# Antibody Fv variants against a bacterial cupin domain protein

The target is a bacterial cupin domain protein.

Target sequence: MSAAYLHIADLCREAQPPENGILSRTIYQDDRIKAVLFGFAAGQELSEHTASTPATLQFLSGEATLLLGEDEKPAGPGTFVQMGAGLKHAIHAKTPTVMLLLLHKDKA

Starting Fv, with the heavy chain (HC) and light chain (LC) each numbered sequentially: VH: EVQLVQSGAEVKKPGSSVKVSCKASGGNFRLHTYSWVRQAPGQGLEWMGGILSLLNIINYAQKFQGRVTITADESTSTAYMELSSLRSEDTAVYYCARKSMKFAGIDSWGQGTLVTVSS VL: NFMLTQPHSVSESPGKTVTISCTRSSGNKGKFFFYWYQQRPGSAPTTVIYRNDKRPSGVPDRFSGSIDSSSNSASLTISGLKTEDEADYYCQSSDSNVIEDVFGGGTKLTVL

In silico complex, binder last:
Amino acid sequence: MSAAYLHIADLCREAQPPENGILSRTIYQDDRIKAVLFGFAAGQELSEHTASTPATLQFLSGEATLLLGEDEKPAGPGTFVQMGAGLKHAIHAKTPTVMLLLLHKDKA
Amino acid sequence: EVQLVQSGAEVKKPGSSVKVSCKASGGNFRLHTYSWVRQAPGQGLEWMGGILSLLNIINYAQKFQGRVTITADESTSTAYMELSSLRSEDTAVYYCARKSMKFAGIDSWGQGTLVTVSS
Amino acid sequence: NFMLTQPHSVSESPGKTVTISCTRSSGNKGKFFFYWYQQRPGSAPTTVIYRNDKRPSGVPDRFSGSIDSSSNSASLTISGLKTEDEADYYCQSSDSNVIEDVFGGGTKLTVL
């Protein structure tokens, strides 16, 4: 980065849910972290998957259902999830939903 | 509601590679995990790996690590599986399968692609 | 890492009930989902049970699934058995801490 910091005043404006489908946008990336912002249209789902690195989910707007392993959890504004590497998970947006994903890298 | 249509049967020589395609219709391709499962003649089902293209998450079964490459083309809604250094024991029907959140697993199967490896 | 064990074959008469077992080897004892697939000769598998006991649309209600967490196992039960039910049946399971999808060896169902 050419500057000392990155400032985004409102993450929800950067990935407003589309009428259909999912918008995704990488908003920051360095050797340690990748930040991806998602806007889900209502009814969209991200099917079961797992990542090789730890991940953080932060829900910013809307309502969703999470499947964390075999556990279903509700998600909405303020919901925070920290996942270890290898945890299977899936996401279903009930309403238009904005979510921040942080992927934690182990090495440069 | 989703259809998975795979490429046609192939006959390959030992040491070569094969690339099987799986075209998905009727869904949001980039939001689903697409898995590859093979079945040797008279044998059971064997998971090879899968891809979720939205996040570029690719997982391989340890047995195939280093020989299998799984990719996706979002513009054509097509998943690919390439298996290299083919041997006669790689003769099998290769299936693609789609996962969904509702199932937390496979909800749809392709018709299968027979790959025959013979000298 | 775990293995799934199914009987190699089962048989039963039309109109009767058959149960096919699927047992996970010892290992992680956490929550898990079981799946069942039907495969007729020359055909691709189709999902008949997902998430332990749920049926996809179009699967007859005479197909049912159950689990026994204490014995780390699942069962597929087919009641009112019909000759068209003759097929290979595979269980599959996943563990939240295991990346690979693990399939059982398959059970050949014969309807006599």

All structures and binding effects here are computed with a model, and none is measured.

## Candidate 1: HC N28→D/K99→F

Predicted affinity after HC N28→D/K99→F stands below that of the running best, here the starting design. Originally HC N28, in CDR-H1, hydrogen-bonds to target Q44, and HC K99, in CDR-H3, forms a salt bridge with target E48. The candidate cannot be placed reliably on the target, so its contacts are unknown. Phenylalanine cannot form a salt bridge, but either change could be responsible. Both are dropped.

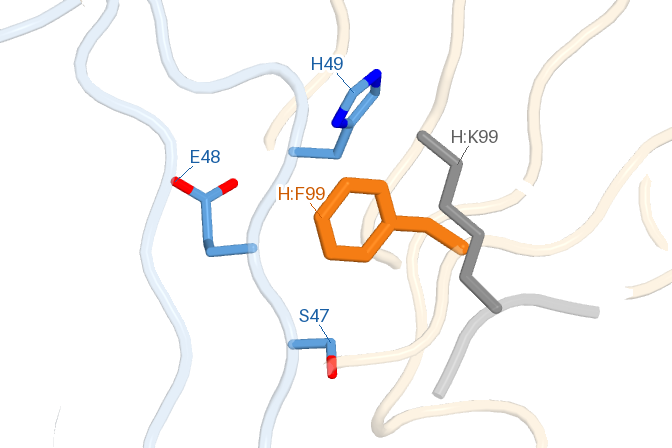
HC K99→F beside target S47, E48 and H49, with the old side chain gray, the new one orange and target residues blue. Only one of the repeated predictions is pictured each time, with dashes for its possible hydrogen bonds; the description keeps to bonds found in a majority of the models.

## Candidate 2: HC M101→Q

The modelled interface after HC M101→Q is plausibly less stable, and methionine stays. This CDR-H3 residue lies against target E45, T65, A90, I91 and H92, and its backbone hydrogen-bonds to E45. No dependable binding geometry emerges for the variant. Glutamine has a similar reach, so its polar amide may be a poor match for this partly nonpolar strand surface.

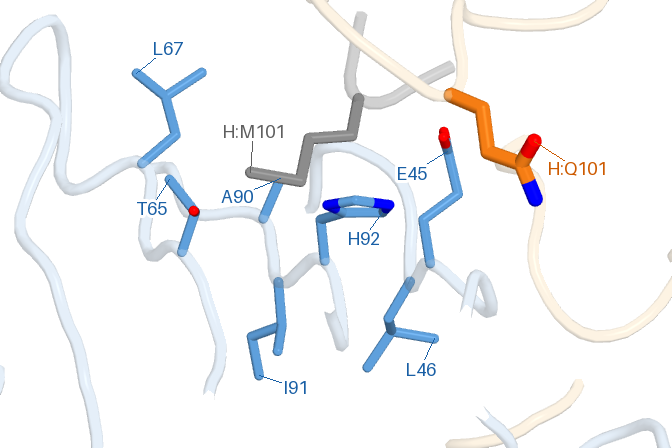
HC M101→Q, laid onto the earlier design's pose, with target E45, T65, A90, I91 and H92.

## Candidate 3: LC S96→E

Versus the running best, LC S96→E is predicted to bind worse. The CDR-L3 serine only grazes target G69, E70, G86, L87 and K88, and the variant's placement is too uncertain to read. A larger, negative side chain might crowd these loops or repel target E70. Serine is retained.

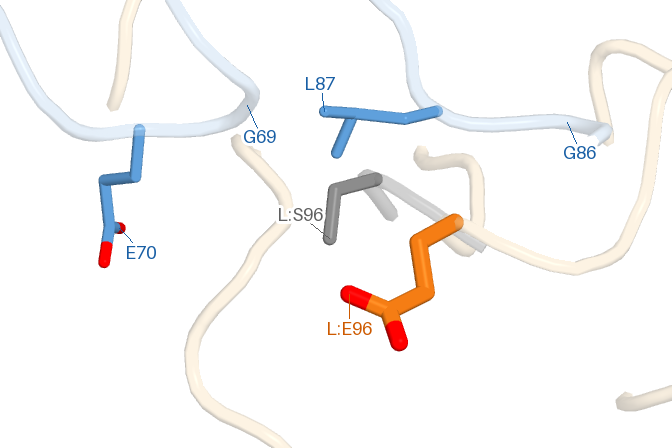
LC S96→E near target G69, E70, G86 and L87.

## Candidate 4: LC F32→T/S94→F

Computed affinity after LC F32→T/S94→F stands above that of the running best. In CDR-L1, F32 hardly reaches target E70, whereas T32 makes a backbone hydrogen bond to it. In CDR-L3, F94 keeps the serine's contact with target K88 and extends to target T50, plausibly because a ring can cover the nonpolar parts of both side chains.

Backbone hydrogen bonds also appear from HC L31 to target S47, HC A104 to target K88 and LC F33 to target E70, while LC D101 loses its salt bridge to target K88. Neither change can be credited alone. Both enter the new running best.

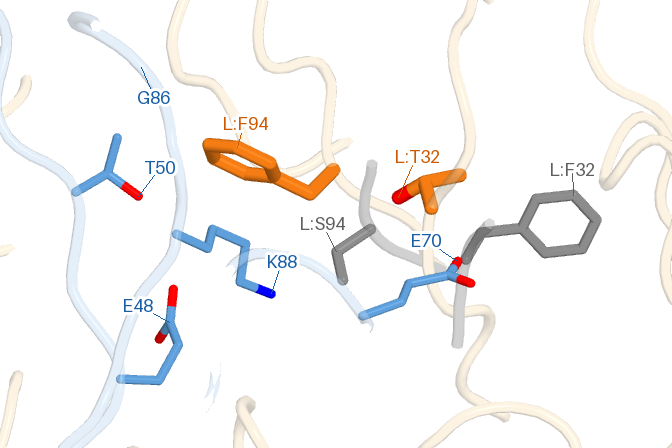
LC F32→T/S94→F with target E48, T50, E70, G86 and K88.

## Candidate 5: HC M101→L

The predicted interface after HC M101→L is plausibly less stable. Leucine still meets target E45, A90, I91 and H92 but misses T65, and HC H32 loses contact with target S47. Hydrophobicity alone seems insufficient: a shorter, branched side chain may follow this surface less well than flexible methionine. The change is dropped.

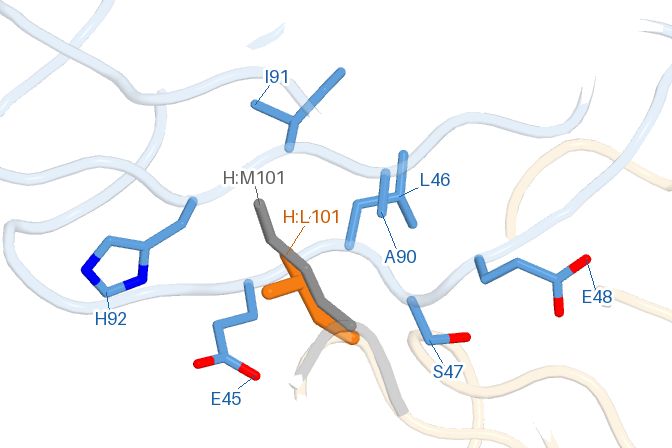
HC M101→L against target E45, A90, I91 and H92.

## Candidate 6: LC G30→Y

Versus the running best, LC G30→Y is expected to bind better and is carried forward. The CDR-L1 glycine has no lasting contact with the target. Tyrosine rests on target G86 and L87, and neighbouring LC K29 gains a hydrogen bond to the backbone of target A85.

Target G86 has no side chain, so it plausibly offers exposed backbone for a flat ring to cover. The gains apparently outweigh the loss of HC H32 packing against target S47 and of the backbone hydrogen bonds from HC A104 to target K88 and LC T32 to target E70.

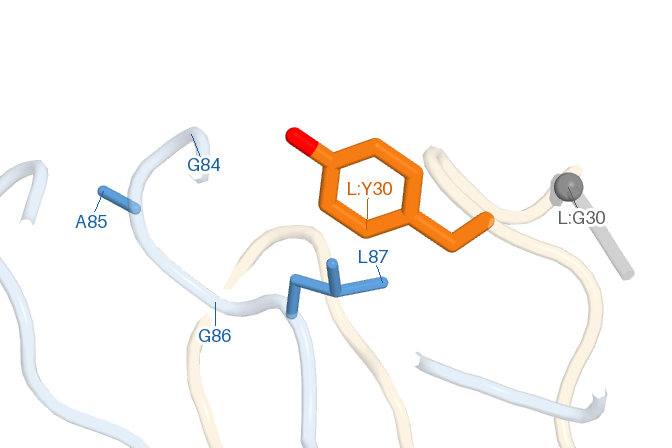
LC G30→Y, with the old binder laid onto the new pose, beside target G84, A85, G86 and L87.

## Candidate 7: HC M101→I/LC R51→A

Predicted affinity after HC M101→I/LC R51→A falls below that of the running best. Isoleucine touches the same target residues as methionine now does: E45, A90, I91 and H92. In CDR-L2, alanine gives up the arginine's salt bridge to target E72 and makes no stable contact. New hydrogen bonds to target E70 from the LC F33 backbone and LC N52 do not compensate. The lost charge pair is a possible cause, but the changes are not separated here, and neither is kept.

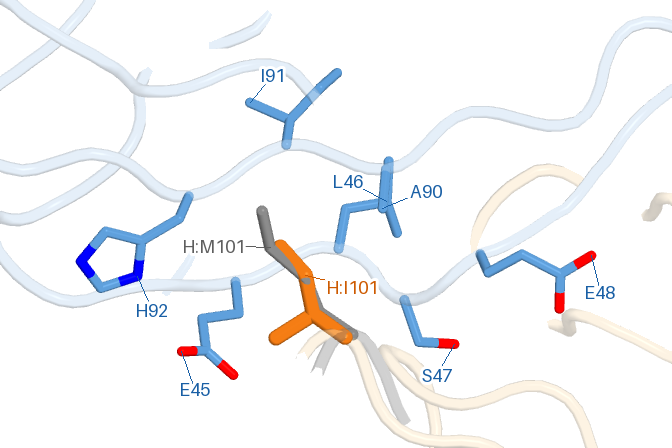
HC M101→I with target E45, A90, I91 and H92.

## Candidate 8: LC Y30→R

The computed interface after LC Y30→R is plausibly less stable, so tyrosine remains. Arginine only skims target G84 to L87, and LC K29 loses its bond to target A85. Contacts return between HC H32 and target S47, HC A104 and target K88, and LC F33 and target E70, without making up the difference. Taken with the glycine result, this suggests that the loop favors a broad ring over mere length.

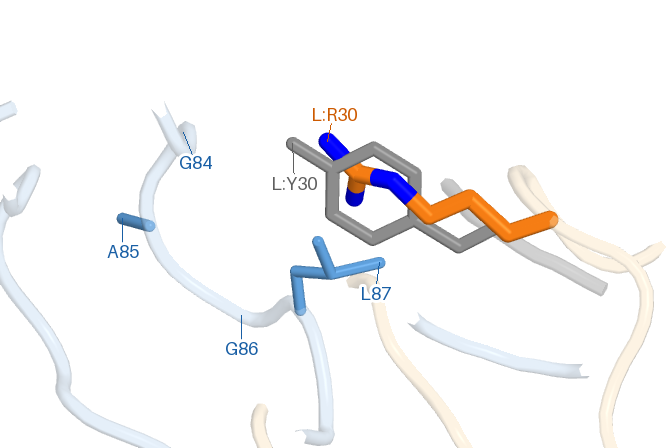
LC Y30→R along target G84, A85, G86 and L87.

## Candidate 9: LC F33→N

Versus the running best, LC F33→N binds worse in the model and is set aside. Both CDR-L1 residues lie against target E70, and asparagine adds a backbone hydrogen bond to it. HC H32 also regains target S47, and HC A104 its backbone bond to target K88. These gains do not explain the result. The ring may provide burial or loop support that a small amide cannot.

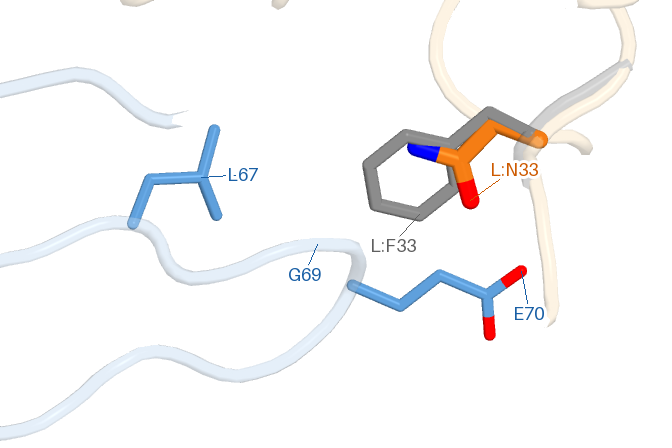
LC F33→N near target L67, G69 and E70.

## Candidate 10: HC L54→N/A104→G

Modelled affinity after HC L54→N/A104→G stands below that of the running best. In CDR-H2, L54 sits on a hydrophobic patch formed by target I22, F38 and L46. Asparagine keeps only F38 of these and hydrogen-bonds to target S24. In CDR-H3, G104 makes a backbone hydrogen bond to target K88, which alanine merely brushed.

HC R30 moves its hydrogen bond from target I22 to S24, while HC L31 and H32 pick up target L46 and S47, respectively. Poorer cover of the nonpolar patch could account for the decline, as could a more flexible CDR-H3. Both changes are dropped.

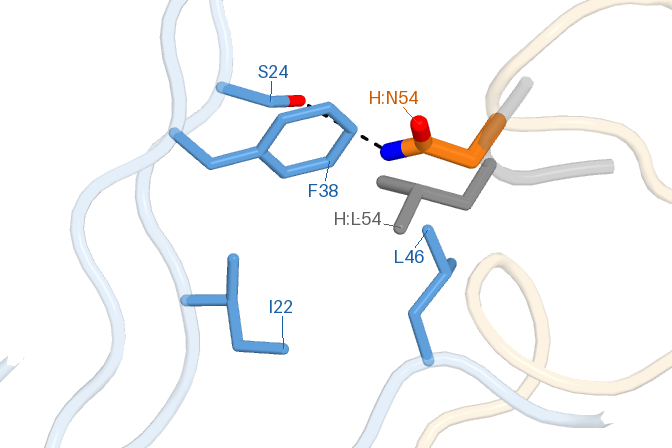
HC L54→N with target I22, S24, F38 and L46.

## Candidate 11: HC A104→Q

The predicted interface after HC A104→Q is plausibly as stable as before. Alanine has only marginal contact with target E48, L67 and K88. Glutamine settles against target E48 and L67 and hydrogen-bonds to the backbone of G69, and HC M101 also reaches target L67. The added contacts bring no clear benefit, perhaps because desolvating and ordering the amide costs as much as it returns. Alanine stays.

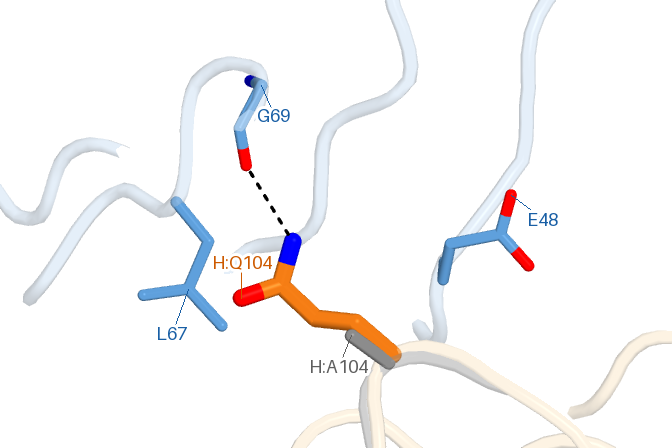
HC A104→Q beside target E48, L67 and G69.

## Candidate 12: HC R30→G

Versus the running best, HC R30→G is predicted to bind about equally well. The CDR-H1 arginine hydrogen-bonds to the backbone of target I22, whereas glycine holds no persistent contact. HC L54 also parts from target L46. These interactions appear dispensable here, but their removal offers no advantage, and arginine remains.

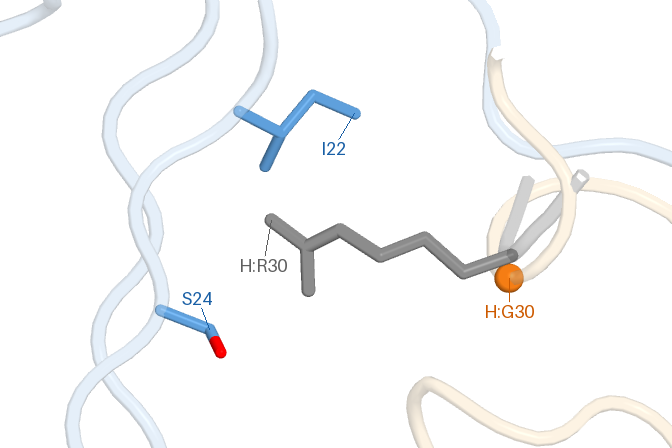
HC R30→G near target I22 and S24.

## Candidate 13: LC I99→H

Expected affinity after LC I99→H lies below that of the running best. The CDR-L3 isoleucine contacts target S52 and G86. Histidine keeps both, adds target A85 and hydrogen-bonds to the G86 backbone, while LC N52 gains a hydrogen bond to target E70. The contacts leave the decline unexplained, though partly burying a polar ring may carry a cost. Isoleucine is kept.

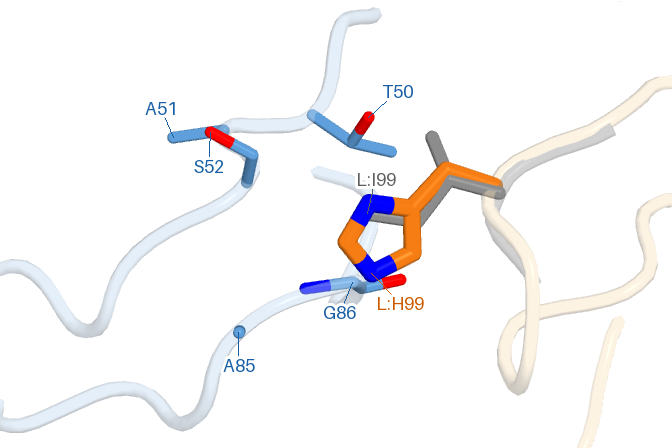
LC I99→H among target T50, S52, A85 and G86.

## Candidate 14: HC L31→A

The modelled interface after HC L31→A is plausibly more stable, and this candidate becomes the running best. The CDR-H1 leucine leans on target I22, whereas alanine meets target L46. The backbone-to-backbone hydrogen bond with target S47 persists, although a further bond to that residue goes.

Next door, HC H32 now lies against target E45 and S47, and HC M101 trades packing against target E45 for a backbone hydrogen bond to it. The smaller side chain may let the heavy-chain loops seat more comfortably along this stretch of the target.

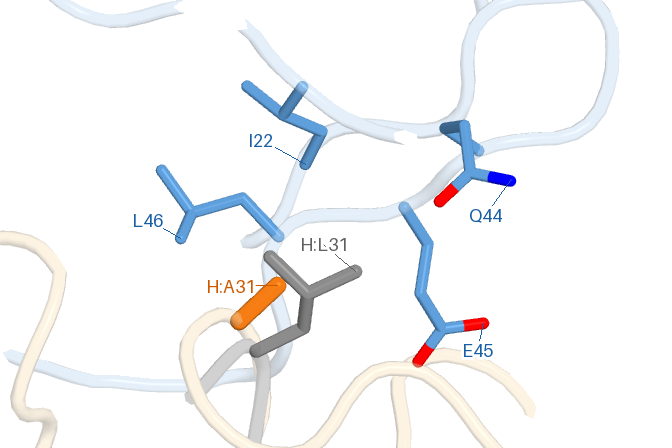
HC L31→A with target I22, Q44, E45 and L46.

## Candidate 15: HC L55→F

Versus the running best, HC L55→F is computed to bind worse. The CDR-H2 leucine fits against target F38, H49 and L101. Phenylalanine retains these and adds target L46. Elsewhere HC A104 gains target E48 and HC M101 loses target L66. The contacts give no clear cause, but a rigid ring may be too bulky for a site that leucine already fills. Leucine stays.

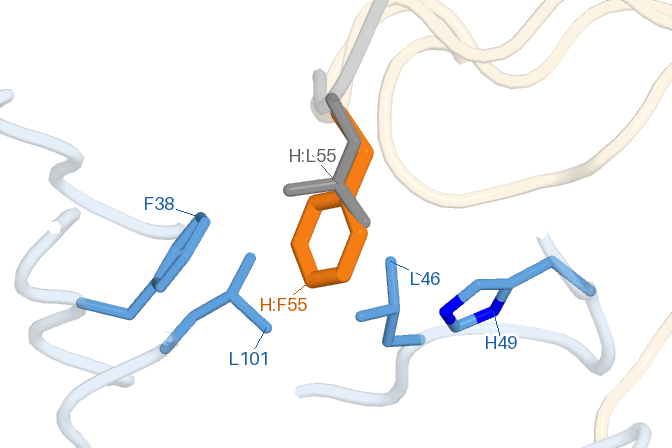
HC L55→F against target F38, L46, H49 and L101.

## Candidate 16: HC L54→V

Predicted affinity after HC L54→V stands roughly level with that of the running best. Valine holds target F38 but not I22 or L46, and HC L55 shifts from target H49 to V36. Asparagine lost the same packing in candidate 10, so nonpolar character may matter more here than reach, although that candidate also carried another change. Leucine is retained.

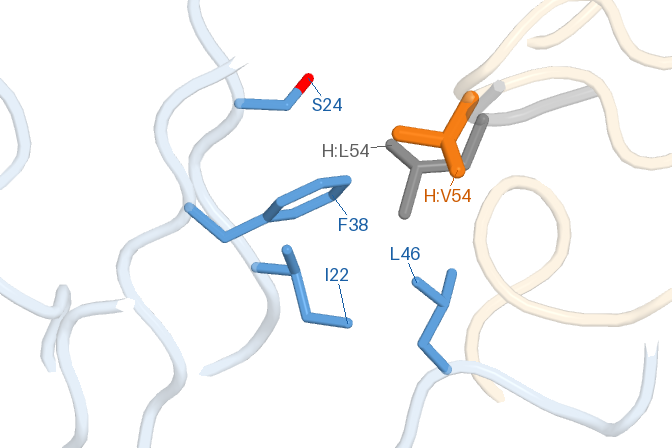
HC L54→V with target I22, S24, F38 and L46.

## Candidate 17: HC L52→Y

The computed interface after HC L52→Y is plausibly less stable. The CDR-H2 leucine spans target L46 and H49, while tyrosine keeps only H49. HC I57 gains target A51, but HC L54 loses target I22 and L46, and HC H32 loses target E45. The larger ring probably displaces its neighbours from the hydrophobic patch. The change is dropped.

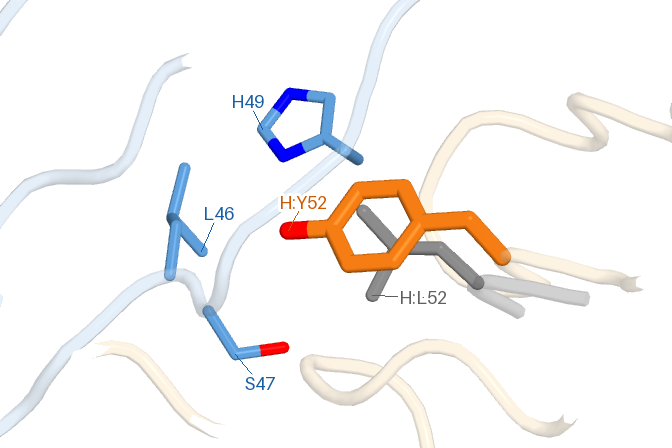
HC L52→Y beside target L46, S47 and H49.

## Candidate 18: HC M101→I

Versus the running best, HC M101→I is predicted to bind worse. Methionine covers target T65, L66, A90, I91 and H92, with a backbone hydrogen bond to E45. Isoleucine loses that bond and touches only target E45 and A90. Now tested alone, it joins glutamine and leucine in suggesting that this site needs a side chain that is at once long, unbranched and nonpolar. Methionine stays.

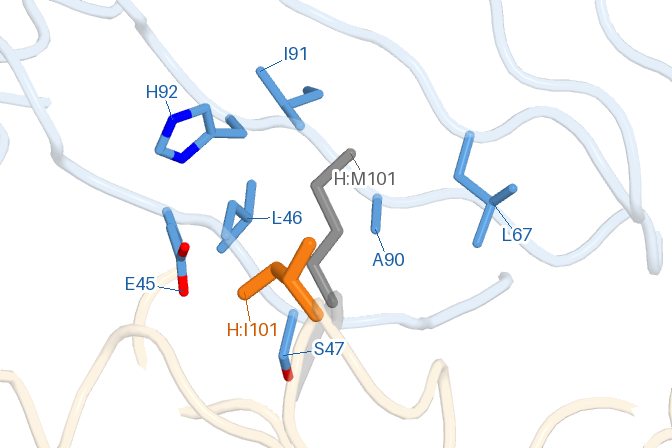
HC M101→I among target E45, L67, A90, I91 and H92.

## The final design

The overall best is candidate 14, which carries HC L31→A and LC G30→Y/F32→T/S94→F. It is predicted to bind far better than the starting design, and its interface is modelled with confidence.

Final sequence: VH: EVQLVQSGAEVKKPGSSVKVSCKASGGNFRAHTYSWVRQAPGQGLEWMGGILSLLNIINYAQKFQGRVTITADESTSTAYMELSSLRSEDTAVYYCARKSMKFAGIDSWGQGTLVTVSS VL: NFMLTQPHSVSESPGKTVTISCTRSSGNKYKTFFYWYQQRPGSAPTTVIYRNDKRPSGVPDRFSGSIDSSSNSASLTISGLKTEDEADYYCQSFDSNVIEDVFGGGTKLTVL

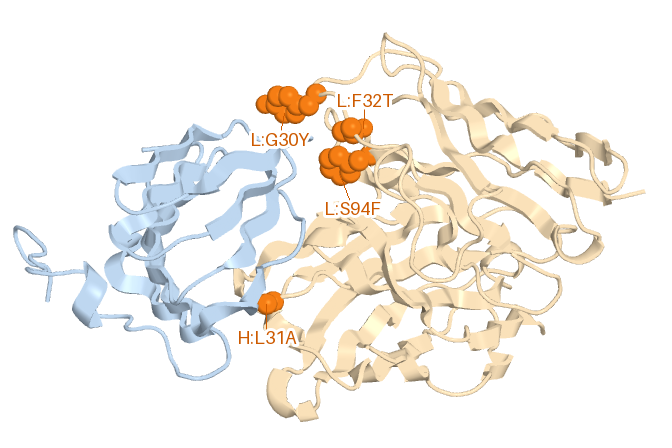
The whole final complex, with the target pale blue, the binder pale orange and the side chains that differ from the start as orange spheres.

## What this target wants from a binder

On the heavy chain, the predictions favor nonpolar side chains of the appropriate shape. Methionine at HC 101 suits the target strands around T65 and A90 to H92. Aliphatic residues at HC 52, 54 and 55 cover the patch around target F38, L46 and H49, with leucine serving at each and valine tolerated at HC 54. Alanine is preferred to leucine at HC 31, where the backbone pairs with target S47. HC 30 and 104 each tolerate the change tested alone.

On the light chain, the predictions favor aromatic rings against target loops: LC Y30 on G86 and L87, LC F33 on E70, and LC F94 on T50 and K88, the last tested only together with LC T32. Isoleucine is preferred to histidine at LC 99. LC R51, paired with target E72, is prudent to keep, though the evidence comes from a combined change. The same caution applies to HC N28 and K99, and the lysine ends up near the like-charged target K88.

The predictions argue against polar or branched replacements at HC 101, aromatic bulk at HC 52 or 55, glutamate at LC 96, and giving up the rings at LC 30 or 33. Extra hydrogen bonds and contacts often bring no predicted gain, so the fit of a side chain to its patch appears to be the better guide.